Client: The target is Hda, the DnaA regulatory inactivator, from Alteromonadaceae.

Target sequence: MTSQLTIDFAVDKLRSFDNFFVEENEALVDALKRFVAKELCAPSDSLFYLHGSAGLGKSHLLEAVCQMGTELGLRCQYVPVASFINMQPEITFGMEAADILCIDDIGLVEKSQVWQEALFDLVNRVIEQGHKIIFSSQFSARESQLSLADLESRLEWGETWKIKELDDEQQIRLLQFRANCKGMSISNDVAQYIHHRLSRDIASIIECLDSLDAQSLAEQRKLTIPFIKTVMDW

Starting nanobody: QVQLVESGGGLVQPGGSLRLSCAASRSLSSFIMMGWYRQAPGKERESVASHWMGGLIGYADSVKGRFTISRDNAKNTVYLQMNSLKPEDTAVYYCTTFSRITRKESWGQGTQVTVSS

Folding the sequences together gives this model.
Amino acid sequence: MTSQLTIDFAVDKLRSFDNFFVEENEALVDALKRFVAKELCAPSDSLFYLHGSAGLGKSHLLEAVCQMGTELGLRCQYVPVASFINMQPEITFGMEAADILCIDDIGLVEKSQVWQEALFDLVNRVIEQGHKIIFSSQFSARESQLSLADLESRLEWGETWKIKELDDEQQIRLLQFRANCKGMSISNDVAQYIHHRLSRDIASIIECLDSLDAQSLAEQRKLTIPFIKTVMDW
Amino acid sequence: QVQLVESGGGLVQPGGSLRLSCAASRSLSSFIMMGWYRQAPGKERESVASHWMGGLIGYADSVKGRFTISRDNAKNTVYLQMNSLKPEDTAVYYCTTFSRITRKESWGQGTQVTVSS
Repeated sequence: MTSQLTIDFAVDKLRSFDNFFVEENEALVDALKRFVAKELCAPSDSLFYLHGSAGLGKSHLLEAVCQMGTELGLRCQYVPVASFINMQPEITFGMEAADILCIDDIGLVEKSQVWQEALFDLVNRVIEQGHKIIFSSQFSARESQLSLADLESRLEWGETWKIKELDDEQQIRLLQFRANCKGMSISNDVAQYIHHRLSRDIASIIECLDSLDAQSLAEQRKLTIPFIKTVMDW
Repeated sequence: QVQLVESGGGLVQPGGSLRLSCAASRSLSSFIMMGWYRQAPGKERESVASHWMGGLIGYADSVKGRFTISRDNAKNTVYLQMNSLKPEDTAVYYCTTFSRITRKESWGQGTQVTVSS
């Protein structure tokens, strides 16, 4: 085994299945765990497609898959499309060597025929190696704007799951849950303030938390409305 | 804010070697990817090498077998060992990262590599 496992997870093991806001998504989490552990019986067993609105935790779940796979001794690779979309497609050569490859936000390639072809070829190489690949997107494969039909067909080949939307009360609980995972403390009243100020847009709420986390000092992890107003320029 | 500082560039003759370094202001475990890009005069910026959080390493075809990317987590530093350098390798070399936390890329200021006799 390589020594890569000793360094990759020391700081950010917070993105696990144990700290995901499960709520009504217990079946999805169970399906992902089974996907990581299962033996492959057919080529379609290699594929898993996850979709849902921004901010619901798609990236968290993909990283959790990688953490679980690594604990089981598998080679896992998490690859957000944003990290390579400005690279040459040949950068994908060799990614099929991962036992589990997680490609986050595949919708970003909708404007690039070259990348759609490269990802189709990558999927085929993963299948040929008997390895696993998970995709995520905001939309189902059928609803996507992908122009390459061969790629769209591959994305539909395995399991497809949608992360369930959250109502207002669940979004407030999500906000508090995510803040607590970052080591920040926010009261229900502060969480309601943030939720209302951002017009119930969960993606904006998550971005707000990231900004607050980046600006807060360790000794100032109890967040107040005046601090939030200052950081967000409200 | 991630700060990236490249060093190790310079003038070298064809066939020579250079080792580029990129020191990061944060632990390397906070990055999904660290890599090297280059841009020659009048050309588009192109990827050279990438080192991914899961241990995957990628190289451009033009440098395979000649360049090696590596990292030292204790020093928060990524290296690019460049051997058998050719005039075509002349470029400004940039270190880049993609943050696991912010989901944003960061770039260094670049270091000049010139391969000429």

How does this design sit?

Consultant: The structures and binding outcomes here are all predictions, with no measured affinities behind them. Numbering runs sequentially along each chain, without an antibody scheme.

The binder's M33, Y37, S47 and W52 gather around target M87, while its I32 and F98 cover target Y78, P80, A82 and S83. Binder L56 lies against target Q77 and M95. Arginines supply salt bridges: binder R71 to target D8, R100 to D12 and E63, and R103 to E63. This design is our first reference.

Client: What happens with L56T in CDR2 and R100K in CDR3?

Consultant: The pair is predicted to be harmful. L56 packs against target Q77 and M95, and R100 pairs with target D12 and E63. The mutant cannot be placed reliably, so its contacts are unknown. Threonine offers less hydrophobic surface and lysine has different hydrogen-bonding geometry, so either could be responsible.

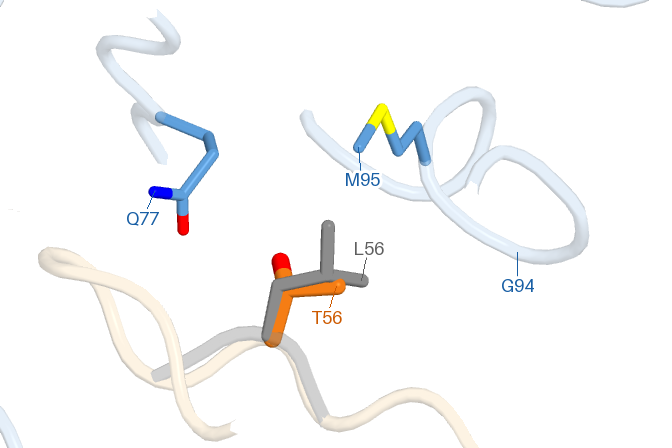
L56T is overlaid on the reference pose, with the old side chain gray, the new one orange, and target Q77, G94 and M95 blue. Dashes in these pictures mark polar contacts in a single prediction; the text follows the consensus of the predictions, so the two can differ.

Client: And R100G alone?

Consultant: That edit is predicted to be harmful too, and leaves no dependable pose. Glycine has no side chain to reach target D12 and E63, which suggests that the arginine's salt bridges matter, though added loop flexibility could contribute.

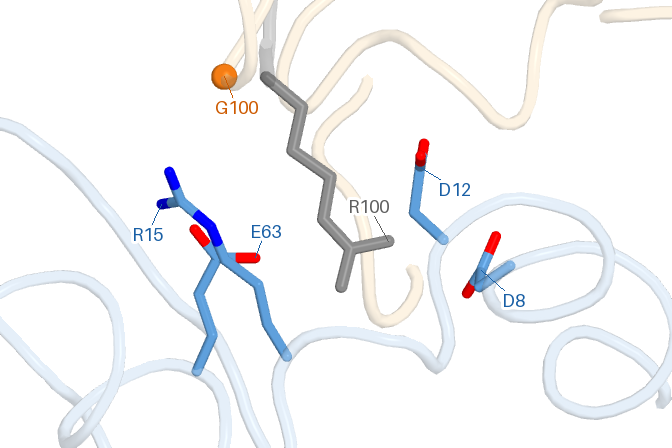
R100G is overlaid on the reference pose beside target D8, D12, R15 and E63.

Client: What about S29T in CDR1 with G58D in CDR2?

Consultant: Together they are predicted to be harmful. S29 has no stable target contact, and G58 only grazes target I91. An aspartate might be unwelcome beside that hydrophobic residue, but the mutant's placement is uncertain and neither edit is isolated.

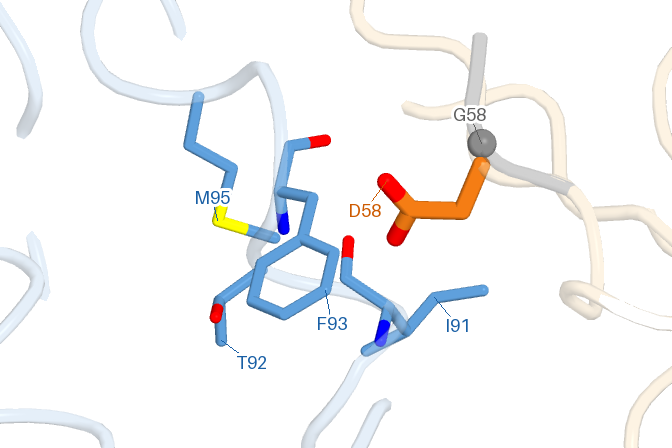
G58D is overlaid on the reference pose near target I91, T92, F93 and M95.

Client: How do M33F in CDR1 and M53K in CDR2 fare?

Consultant: This combination is predicted to be harmful. M33 rests on target M87, while M53 brushes target Q77 and Y78. No convincing pose emerges for the mutant. A rigid ring may fit less well than flexible methionine, or the lysine's charge may be costly to bury.

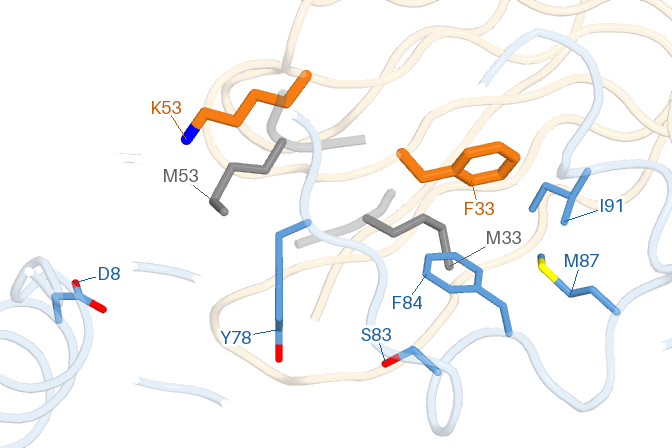
M33F and M53K appear with target D8, Y78, S83, F84, M87 and I91.

Client: What does S27N do in CDR1?

Consultant: It is predicted to be harmless, with no real gain, so the reference stays. Neither serine nor asparagine holds a steady contact with the target.

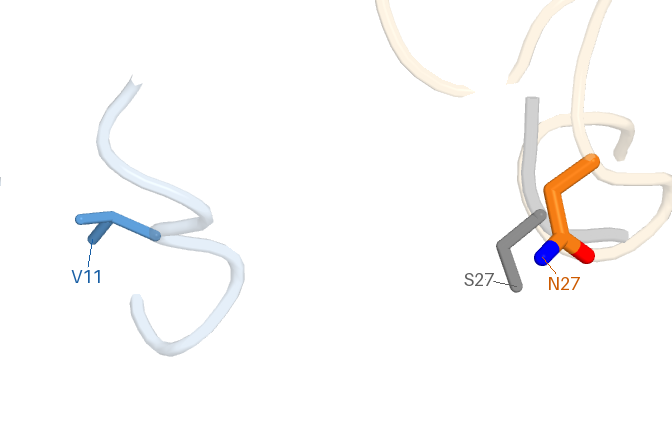
S27N is shown with target V11.

Client: And I101S in CDR3?

Consultant: This edit is predicted to be helpful, and the mutant becomes the reference. I101 skims target D12, whereas S101 skims target R15. A small polar residue may suit these charged surroundings, but such faint contacts do not really explain the gain.

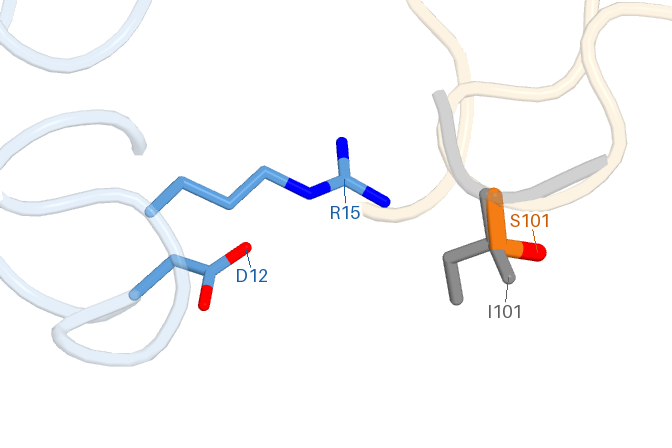
I101S is shown beside target D12 and R15.

Client: What comes of F98R with R103K, both in CDR3?

Consultant: They are predicted to be very harmful. In the reference, F98 covers target P80, A82 and S83, while R103 now hydrogen-bonds to target Y78 and pairs with D104. The mutant has no trustworthy pose. Putting a charge on the small, largely nonpolar patch under F98 is a plausible cause, though this pair cannot separate the edits.

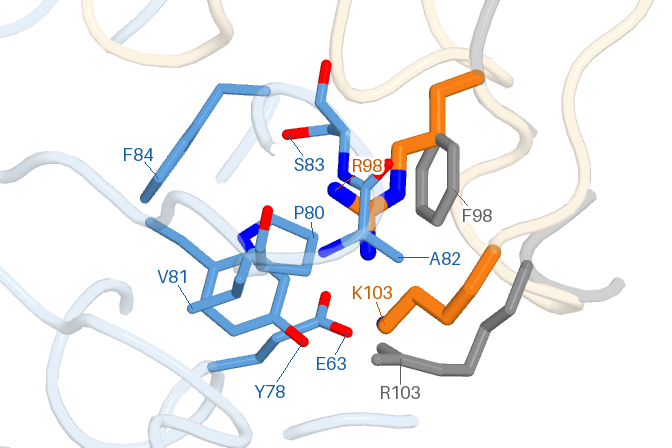
F98R and R103K are overlaid on the reference pose near target E63, Y78, P80, A82 and S83.

Client: How about W52F in CDR2 with S101T in CDR3?

Consultant: The pair is predicted to be very helpful, and both edits enter the reference. F52 keeps the tryptophan's packing against target V79, M87 and I91 but gives up its hydrogen bond to S83. T101 has no lasting contact, and binder Y37 leaves target M87. These losses do not explain the improvement. Perhaps the smaller ring fits the hydrophobic patch more comfortably, but neither edit can take sole credit.

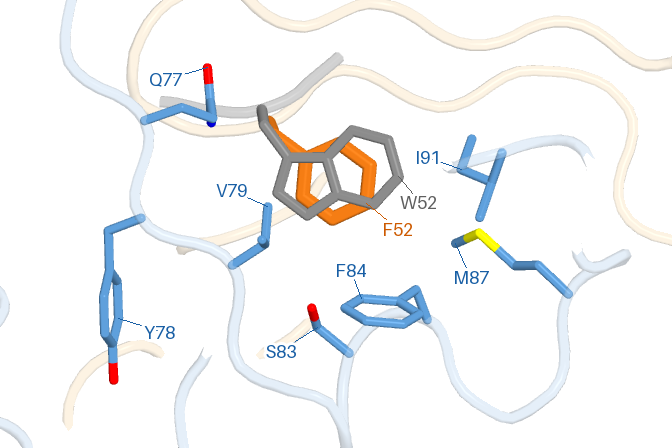
W52F is shown among target V79, S83, F84, M87 and I91.

Client: What does L56Y do?

Consultant: It is predicted to be harmless, about level with the reference, and is not carried forward. Y56 keeps the backbone hydrogen bond to target Q77 and the packing against Q77 and M95. It adds contact with target G94 and hydrogen bonds to the backbone of I91 and F93, while binder F52 gains target F84. The extra contacts bring no clear benefit, possibly because burying the hydroxyl costs what its bonds repay.

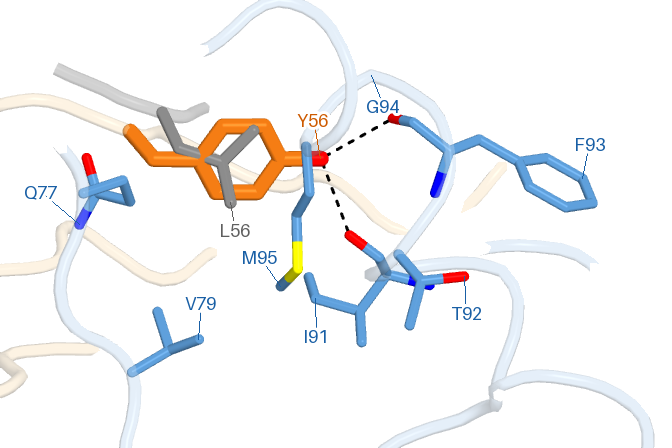
L56Y appears with target Q77, I91, F93, G94 and M95.

Client: And F52Y together with F98L?

Consultant: That mutant is predicted to be very harmful. F52 normally sits against target V79, M87 and I91, and F98 against target P80, A82 and S83, but the new arrangement is unresolved. Tyrosine may push a hydroxyl into a nonpolar site, leucine may cover less than the flat ring, or both.

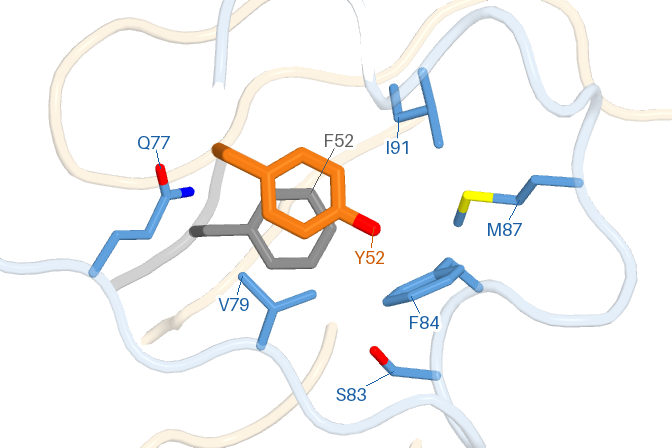
F52Y is shown with target V79, S83, F84, M87 and I91.

Client: What is the outcome for R100S?

Consultant: On its own, it is predicted to be very harmful. R100 packs against target E63 and forms a salt bridge with it, whereas serine makes no steady contact. Together with R100G, this suggests that the acidic site needs a long, positively charged partner.

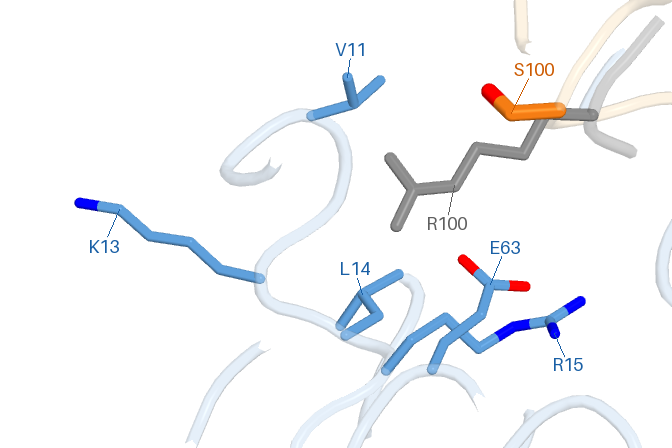
R100S is shown near target V11, K13, L14, R15 and E63.

Client: What about S27T with R103K?

Consultant: These edits are predicted to be harmless, leaving the reference unchanged. Binder position 27 still makes no steady contact. K103 loses the arginine's contacts with target Y78 and P80, but hydrogen-bonds to target S59 and keeps the salt bridge to D104. Positive charge may be enough here, which points toward F98R as the problem in the earlier pair.

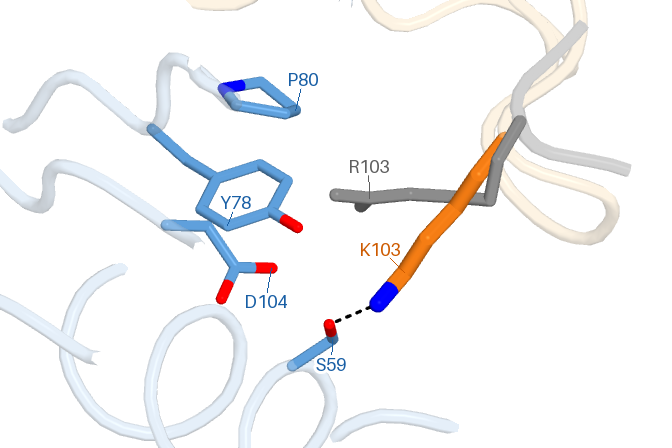
R103K appears with target S59, Y78, P80 and D104.

Client: And S27A?

Consultant: Alanine there is predicted to be harmless, making little difference, and is not kept. Like serine, asparagine and threonine, it has no persistent contact with the target.

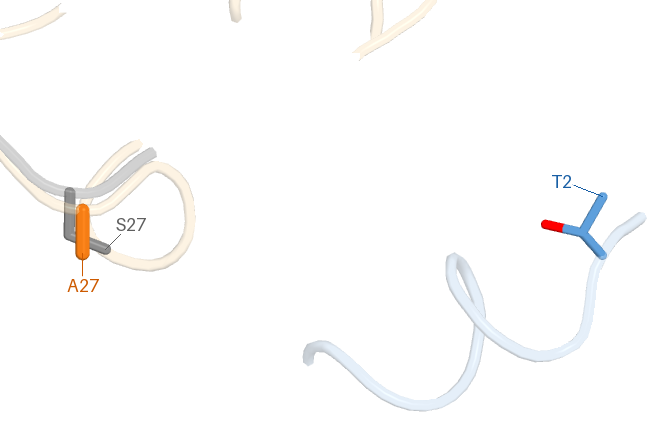
S27A is shown with target T2.

Client: How does L56F fare with E105N in CDR3?

Consultant: The combination is predicted to be helpful and becomes the reference. F56 retains the leucine's contacts with target Q77 and M95 and adds G94. N105 loses the glutamate's slight touch on target N86, and binder F52 loses target I91. A broad ring without tyrosine's hydroxyl may suit this surface, but removing the negative charge at binder position 105 could also contribute.

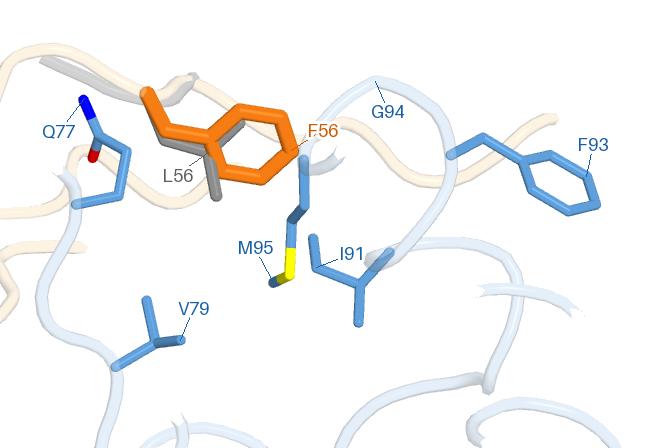
L56F is shown beside target Q77, I91, F93, G94 and M95.

Client: What happens with F98Q?

Consultant: It is predicted to be very harmful. F98 lies against target A82 and S83; glutamine keeps the A82 contact and hydrogen-bonds to S83. Binder M33 and F52 also gain contact with target S83, and binder M53 with target E63. Apparently none of this replaces the ring's nonpolar face.

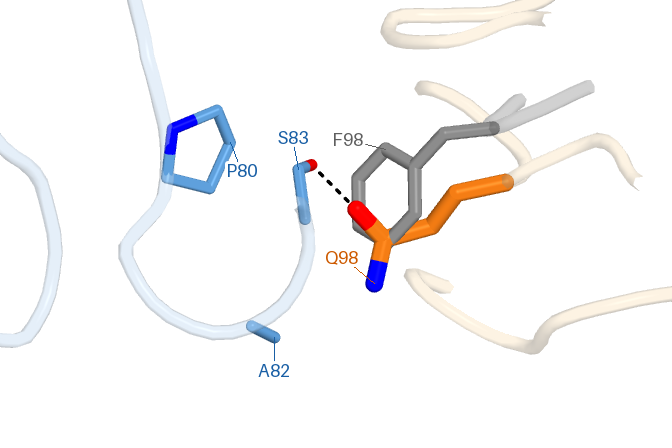
F98Q is shown with target P80, A82 and S83.

Client: And G55T in CDR2 with F98L?

Consultant: Together they are predicted to be very harmful. G55 lightly touches target L5 and Q77, and F98 covers target A82 and S83, but the mutant finds no reliable pose. Threonine may crowd or strain the CDR2 turn. Losing the ring is also suspect, since every mutant lacking F98 does badly, although F98L never appears alone.

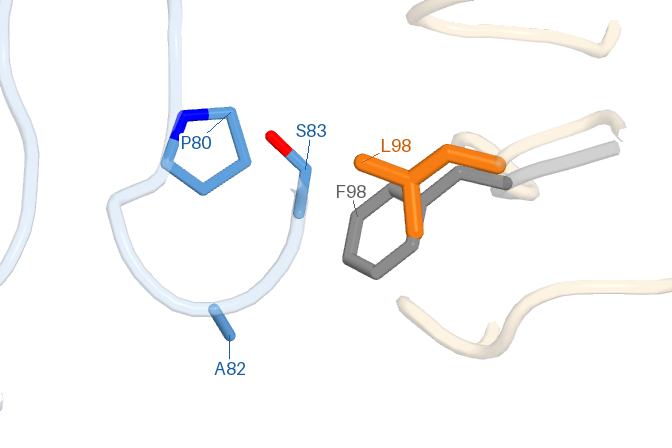
F98L appears beside target P80, A82 and S83.

Client: What does F56N do?

Consultant: This edit is predicted to be very harmful. Asparagine retains only the contact with target M95, losing the packing against Q77 and G94 and the backbone hydrogen bond to Q77. Binder F52 regains target I91, evidently without compensating. A large, mostly hydrophobic side chain probably helps hold this stretch of CDR2 against the target.

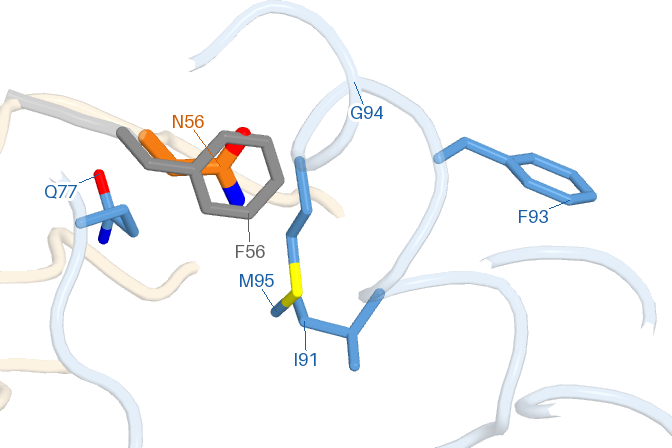
F56N is shown with target Q77, I91, F93, G94 and M95.

Client: Which design comes out best overall?

Consultant: The one carrying W52F, L56F, I101T and E105N, which is predicted to be far better than the start.

Final sequence: QVQLVESGGGLVQPGGSLRLSCAASRSLSSFIMMGWYRQAPGKERESVASHFMGGFIGYADSVKGRFTISRDNAKNTVYLQMNSLKPEDTAVYYCTTFSRTTRKNSWGQGTQVTVSS

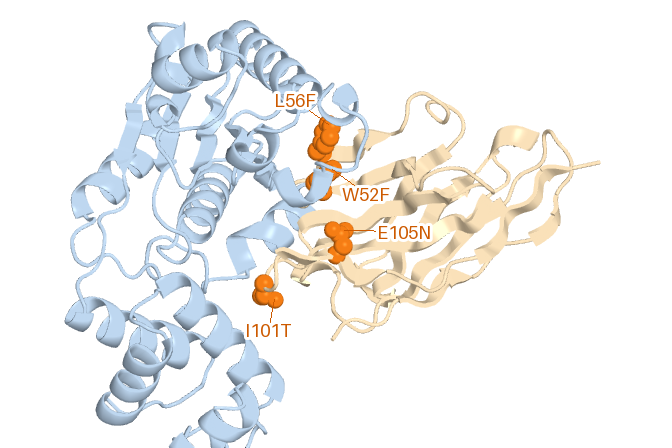
The final complex shows the target in pale blue and the binder in pale orange, with side chains that differ from the start as orange spheres.

Client: What does this target want from a binder?

Consultant: The predictions favor a hydrophobic center flanked by positive charges. On the binder, that means F98 over target A82 and S83, and F52 against target V79 and M87, supported by binder I32 and M33. Binder position 56 needs nonpolar bulk against target Q77 and M95: leucine, tyrosine and phenylalanine all serve. The gains with F52 and F56 each come with a second edit, so their individual shares remain uncertain.

Among the charges, the predictions favor keeping binder R100 opposite target D12 and E63, while either arginine or lysine at binder position 103 can pair with target D104. Binder position 27 tolerates several small residues, and 101 does well with a small polar one.

They disfavor cutting R100 down to a small neutral residue, putting a small polar residue at 56, or replacing the ring at 98, even when the replacement offers a new hydrogen bond.